# Mutating a nanobody against ParE

The target is plasmid stabilization system protein ParE from Dyadobacter: MEIEIRPVVISTLAIESLENIYTYGIETFSYSSATVFIEELYVRINQLSSDYLHHPICRFIPTKTGIYRNLQHGRYLVIYRVKPERIEVLNIIHSSRSPTKIRATRKIKI

The starting binder is a nanobody, numbered sequentially along its chain: EVQLVESGGGLVQTGGSLRLSCTASGSITDFFLMGWYRQVPGTQYELVAGITARGLTAYEDSVKGRFTISRDNAKNTLYLQMNSLKPEDTGMYYCAGFGTYNARISWGQGTQVTVSS

Structure prediction before any mutation:
Amino acid sequence: MEIEIRPVVISTLAIESLENIYTYGIETFSYSSATVFIEELYVRINQLSSDYLHHPICRFIPTKTGIYRNLQHGRYLVIYRVKPERIEVLNIIHSSRSPTKIRATRKIKI
Amino acid sequence: EVQLVESGGGLVQTGGSLRLSCTASGSITDFFLMGWYRQVPGTQYELVAGITARGLTAYEDSVKGRFTISRDNAKNTLYLQMNSLKPEDTGMYYCAGFGTYNARISWGQGTQVTVSS
């Protein structure tokens, strides 16, 4: 594997989203199901350190360099930004959310 | 890298109590989710209890009402108070944390809990 490893950092907003997804899962399904889902999602976020180019460019945040990409996990989109020094997870948004909310993630500072 | 070390396991009679501790080498505020898992050798890990950075707690049905998860951020320690223990609670108990900054899951090495009849 010749892809450069880059550390993954997670925004405050994305952490809040993870907590909200977990809470929703516990309340709607079960502690067991919610924890499995969050565990799998987190593992995929961790894997972005090495596979950040394997996921589609985010069609709602087009840029000249294509640095915004998304990873789909279940019904959620992990929106992240590829920087030379690191991978920045900006937010995790339900895939039914409006394009306006998705586009707003480019304003997130880490 | 934050390391997690469990302690407090042991042999206890049915109906007894134990308090497990999980001490982090760094700040536990660097985890958005922490939890306790248990395993009988040769089986899958079983989720026991979890706690979020905001303090939301959740429990597997089989331990609800008997176990209490808590944390002390100042001591960088996660706890599991286990009351009314049953033989089916026997297993190796692991602390785990879902880290924020490096997107990693940290696991402890485990502490054995054995509940005798």

All structures here are computer models, and every effect on binding is predicted from them rather than measured.

Step 1. Leu33Phe changes a CDR1 residue resting on target Tyr22, and Phe98Ile a CDR3 residue lying against target Glu39 and Tyr42. This variant's predicted binding is far weaker than that of the starting design, which remains the working design. Both replacements keep their partners, but contacts elsewhere with target Val8, Ile15 and Tyr42 disappear. The altered shapes may unsettle neighboring residues.

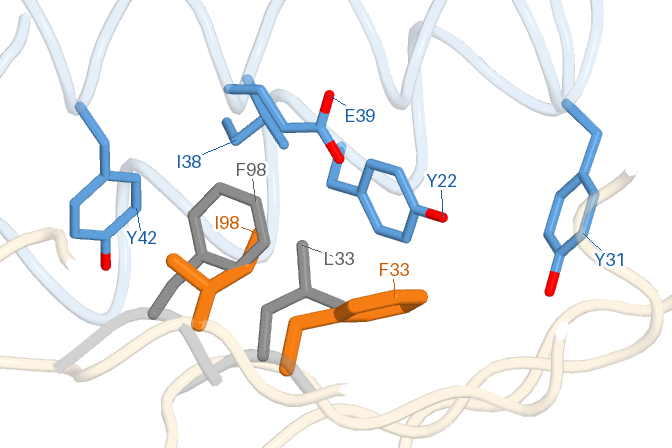
Leu33Phe and Phe98Ile near target Tyr22, Glu39 and Tyr42, with old side chains gray, new ones orange and target residues blue. Throughout, dashed lines are the polar contacts of just the one model drawn; the discussion ignores those that don't recur across predictions.

Step 2. Tyr101Arg replaces a CDR3 residue that only grazes target Val8 and Val9. The mutation tightens the predicted hold and joins the working design. Arg101 forms a backbone-to-backbone hydrogen bond with target Ile10, although binder Thr100 eases off Ile15. Since the bond uses the main chain, the gain may come from how the loop settles against this target strand rather than from the charge.

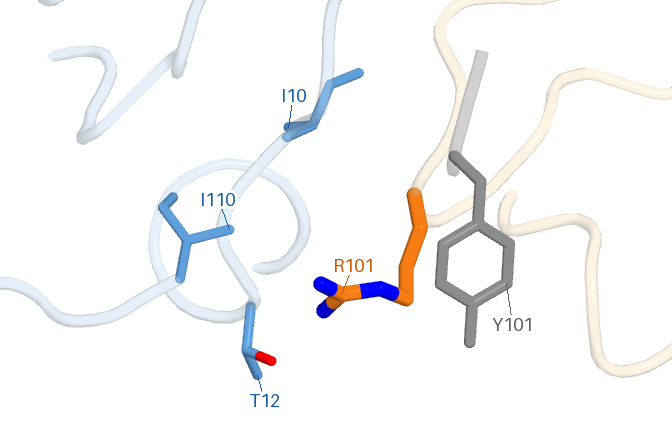
Tyr101Arg with target Ile10, Thr12 and Ile110.

Step 3. Thr100Ala and Asn102Tyr both fall in CDR3, where the threonine brushes target Ile10 and Ile15 and the asparagine's backbone hydrogen-bonds to target Tyr42. Following these mutations, the binder is predicted to bind more strongly, and both are kept. Ala100 remains marginal, while Tyr102 gives up that bond and lies against target Val9. Binder Ala103 loses its hydrogen bond to Asn46. Covering the nonpolar valine may help, but the two mutations' effects cannot be separated.

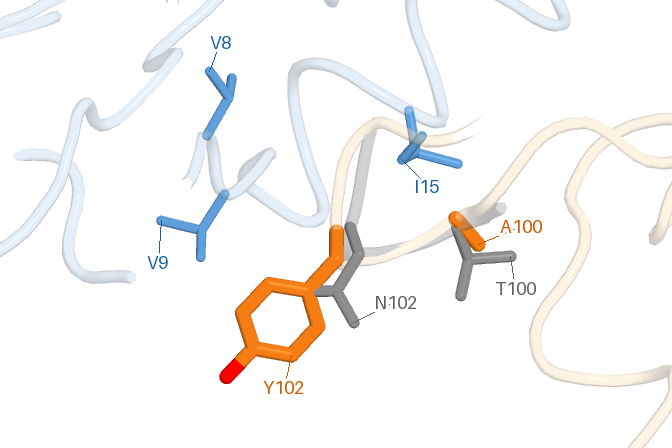
Thr100Ala and Asn102Tyr with target Val8, Val9 and Ile15.

Step 4. Leu33Ile alters the CDR1 contact with target Tyr22, and Arg104Ser a CDR3 residue whose backbone hydrogen-bonds to target Tyr42. Modelled binding is weaker than the working design's, so neither is kept. Both interactions survive, though the binder's framework Glu60 leaves target Tyr31. Isoleucine branches closer to the backbone and might fit less comfortably, but the contacts offer no clear explanation.

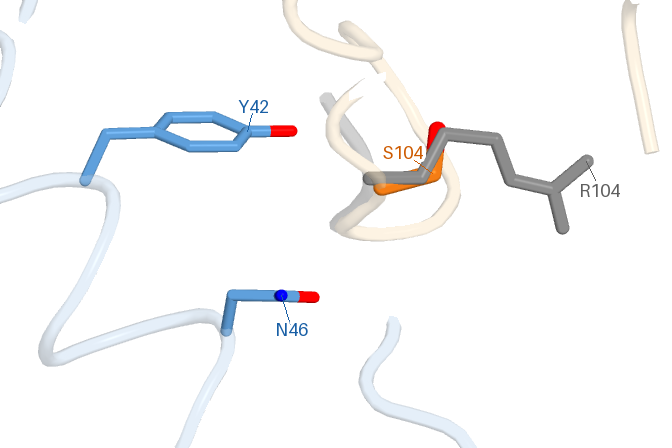
Arg104Ser with target Tyr42 and Asn46.

Step 5. In CDR3, Phe98Pro removes the ring against target Glu39 and Tyr42, and Arg101Gln changes the residue bonded to target Ile10. The pair leaves the predicted hold far looser and is dropped. The binder shifts: Pro98 retains only Tyr42, Gln101 trades its bond for a faint contact with Glu39, and binder Gly99 loses its hydrogen bond to Tyr42. Proline's restricted backbone may distort the loop.

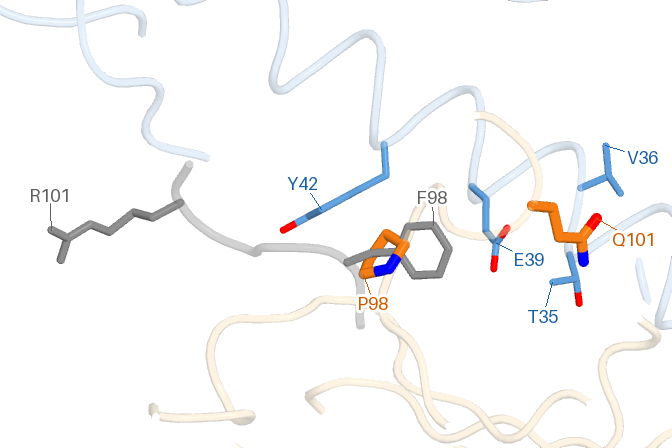
Phe98Pro and Arg101Gln near target Glu39 and Tyr42, with the old binder laid onto the new pose.

Step 6. Ala58Glu changes a CDR2 residue touching target Tyr31. Ala103Tyr enlarges a CDR3 residue that nestles against target Val8, Ile10 and Asn46 and shares a backbone hydrogen bond with Val8. The binder is now expected to bind far more weakly, and both are discarded. The model cannot place it reliably, so no new contacts can be read. Either larger side chain could crowd a close approach.

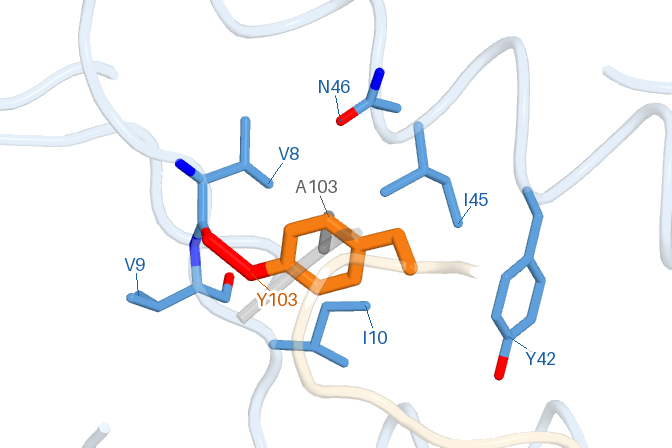
Ala103Tyr with target Val8, Ile10, Tyr42 and Asn46.

Step 7. Ala58Gly trims the CDR2 contact with target Tyr31, and Arg104Gly strips the side chain from a CDR3 residue bonded to target Tyr42. Predicted binding is on par with the working design, which stays unchanged. Gly58 hardly reaches Tyr31, but Gly104 keeps the backbone hydrogen bond. The arginine side chain therefore seems dispensable, which casts suspicion on Leu33Ile in step 4.

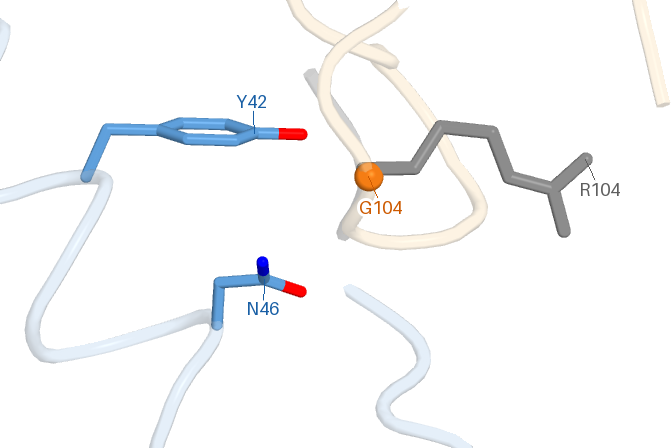
Arg104Gly with target Tyr42 and Asn46.

Step 8. Leu56Tyr replaces a CDR2 residue resting on target Thr23. It leaves the computed hold about as it was and is not adopted. Tyr56 keeps Thr23, reaches target Ile26 and hydrogen-bonds to Glu27. Extra contacts need not pay, perhaps because a surface hydrogen bond merely replaces one with water.

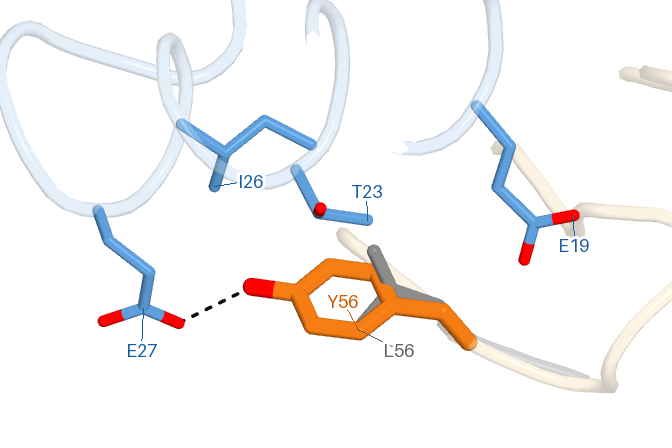
Leu56Tyr with target Thr23, Ile26 and Glu27.

Step 9. Tyr102Ile swaps out the CDR3 ring lying on target Val9. Following this mutation, the binder is predicted to bind about as strongly as before, and tyrosine stays. Ile102 only skims target Val8, Val9 and Tyr42, and binder Ala103 loses contact with Asn46. The ring's contact with Val9 thus seems inessential and is unlikely to explain step 3 alone.

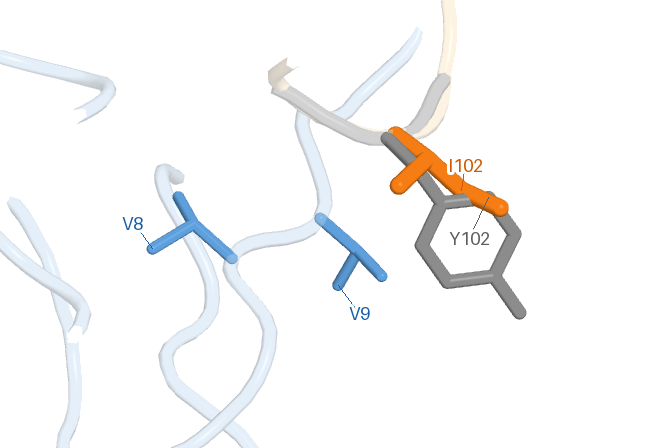
Tyr102Ile with target Val8 and Val9.

Step 10. Gly50Ala adds a methyl group in CDR2, where the backbone hydrogen-bonds to target Tyr31, while Phe98Gln replaces the CDR3 ring against target Glu39 and Tyr42. This variant's modelled binding roughly matches the working design's, and it is set aside. Ala50 loses its bond, and Gln98 keeps only Tyr42. Compensation is plausible: framework Leu47 now bonds to Tyr31 through its backbone, and binder Phe32 reaches target Glu19 and Ile38.

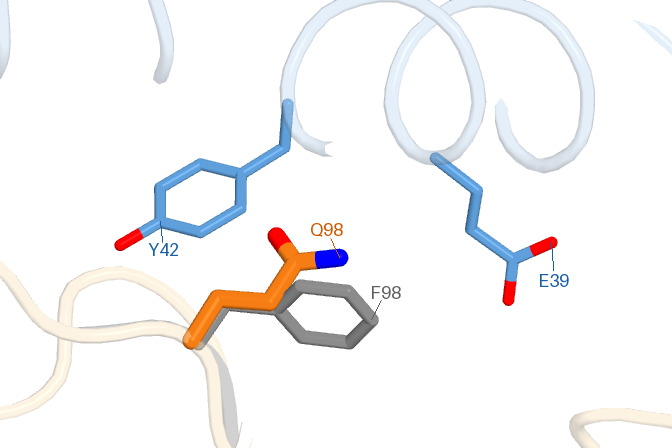
Phe98Gln with target Glu39 and Tyr42.

Step 11. Leu56Ile changes the CDR2 contact with target Thr23, and Ala103Tyr again enlarges the CDR3 residue beside target Val8, Ile10 and Asn46. Together they leave the predicted hold far looser, and neither is retained. Ile56 still touches Thr23. Tyr103 meets target Ile10, Tyr42 and Ile45 but loses Asn46 and the backbone bond to Val8, suggesting that its ring pries the loop off the strand.

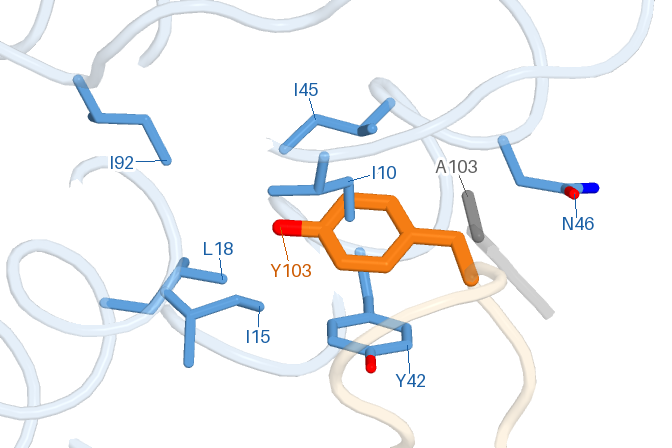
Ala103Tyr with target Ile10, Tyr42, Ile45 and Asn46.

Step 12. Phe32Trp enlarges the CDR1 ring set against target Ile15, Leu18 and Tyr42, and Thr52Ile changes a CDR2 residue touching target Tyr22. The binder is then predicted to bind more strongly, and both enter the working design. Trp32 keeps the old partners and adds target Glu19 and Ile38, while Ile52 spans Glu19 and Tyr22. The pair probably buries more of this largely nonpolar helical surface, though each mutation's share is unknown.

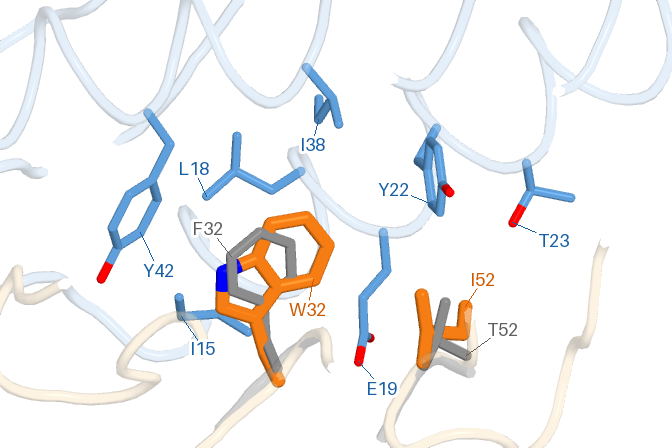
Phe32Trp and Thr52Ile with target Ile15, Leu18, Glu19, Tyr22, Ile38 and Tyr42.

Step 13. In CDR3, Phe98Trp enlarges the ring against target Glu39 and Tyr42, and Tyr102Ile removes the one on target Val9. Computed binding is level with the working design, so neither is taken up. Trp98 keeps the same partners, Ile102 makes only glancing contact, and binder Ile105 gains target Val43 as Glu60 loses Tyr31. The larger ring apparently finds little more to cover.

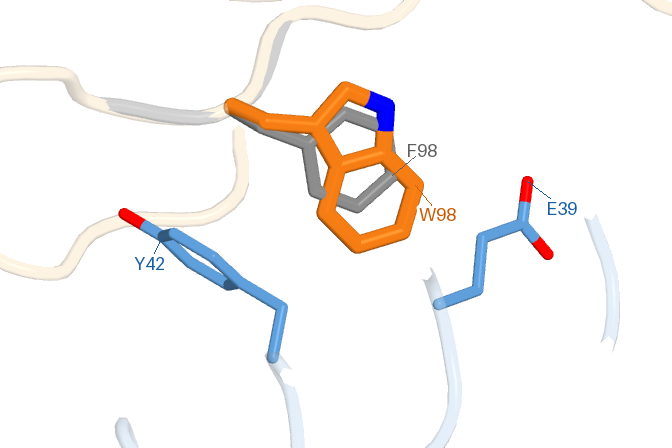
Phe98Trp with target Glu39 and Tyr42.

Step 14. Gly50Arg puts a long, charged side chain where the CDR2 backbone hydrogen-bonds to target Tyr31. It loosens the predicted hold and is rejected. Arg50 touches target Tyr22 and forms a salt bridge with Glu39, but the backbone bonds from binder positions 49 and 50 to Tyr31 vanish, as do contacts with target Ile26 and Ser32. Its bulk likely pushes the surfaces apart, costing more than the salt bridge returns.

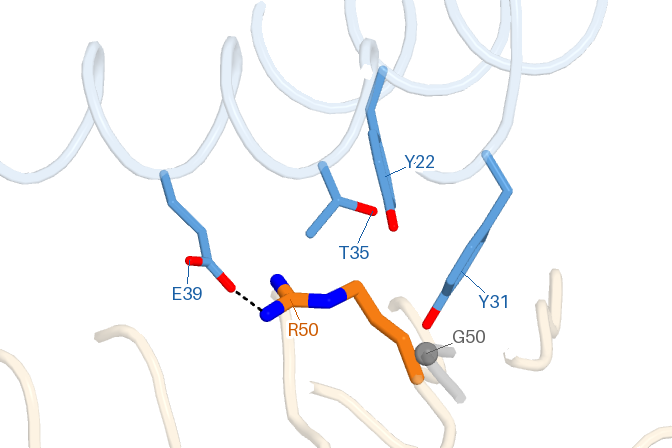
Gly50Arg with target Tyr22, Tyr31 and Glu39.

Step 15. Leu33Phe revisits the CDR1 contact with target Tyr22, and Ala103Phe alters the CDR3 residue beside target Val8, Ile10 and Asn46. With these mutations the binder is expected to bind far more weakly, and both are dropped. Phe33 keeps Tyr22. Phe103 gains target Tyr42 and Ile45 but loses the Val8 bond, and binder Gly50 loses its bond to Tyr31. Crowding at 103 would echo step 11, although Leu33Phe also featured in the large loss of step 1.

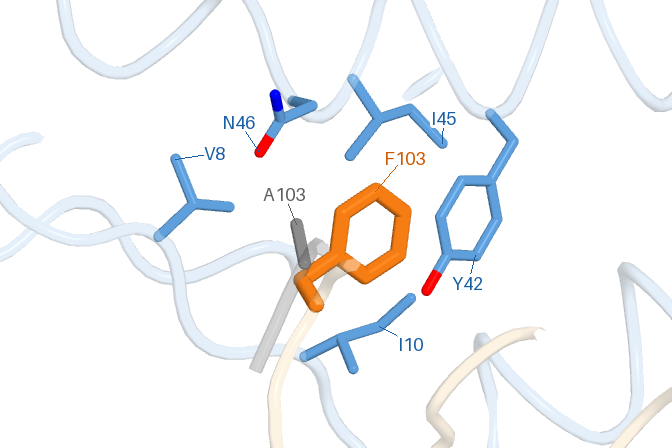
Ala103Phe with target Val8, Ile10, Tyr42, Ile45 and Asn46.

Step 16. Leu56Met changes the CDR2 residue on target Thr23, and Arg104Leu the CDR3 residue whose backbone bonds to target Tyr42. Predicted binding is about equal to that of the working design, which stands. Both interactions persist, and binder Tyr102 and Ala103 gain backbone hydrogen bonds to target Tyr42 and Asn46, respectively. The contacts do not explain why these additions bring no benefit.

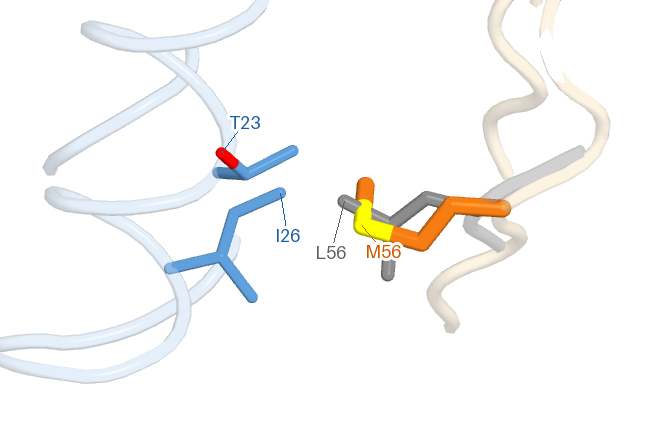
Leu56Met with target Thr23 and Ile26.

The best design overall emerges from step 12 and carries Phe32Trp, Thr52Ile, Thr100Ala, Tyr101Arg and Asn102Tyr. Its interface is confidently modelled, and its predicted binding is far stronger than at the start.

Its sequence is: EVQLVESGGGLVQTGGSLRLSCTASGSITDFWLMGWYRQVPGTQYELVAGIIARGLTAYEDSVKGRFTISRDNAKNTLYLQMNSLKPEDTGMYYCAGFGARYARISWGQGTQVTVSS

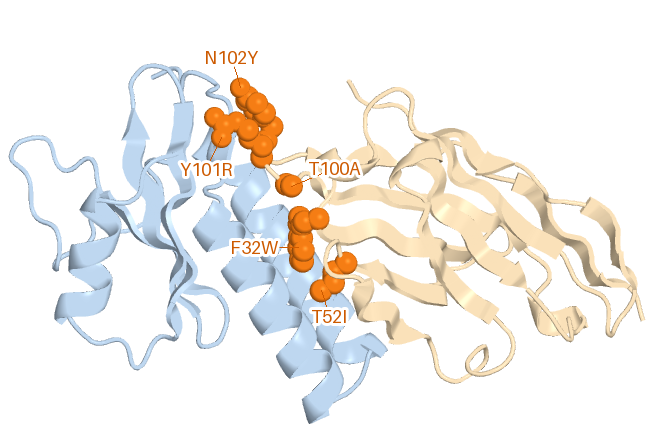
The final complex, with the target pale blue, the binder pale orange and side chains that differ from the start as orange spheres.

On ParE's helices, the predictions favor hydrophobic coverage: tryptophan at binder position 32 against target Ile15, Leu18, Ile38 and Tyr42, together with isoleucine at 52 and the original leucine at 33 against target Tyr22. Binder Arg54 and Tyr37, never varied, supply polar contacts with target Glu19 and Glu39, respectively.

Elsewhere they favor a close backbone approach. Glycine at binder position 50, or at most alanine, suits the surface near target Tyr31. Arg101 and a small Ala103 go with main-chain bonds to target Ile10 and Val8, even though Arg101 lies near the like-charged target Arg86. The backbones at binder positions 99 and 104 engage target Tyr42, and positions 56, 102 and 104 accept varied side chains.

The predictions argue against arginine at 50. They also disfavor aromatic rings at 103, proline at 98 and replacing Leu33, although those were tested only alongside other mutations. Above all, they discourage added bulk that wins side-chain contacts at the expense of backbone hydrogen bonds.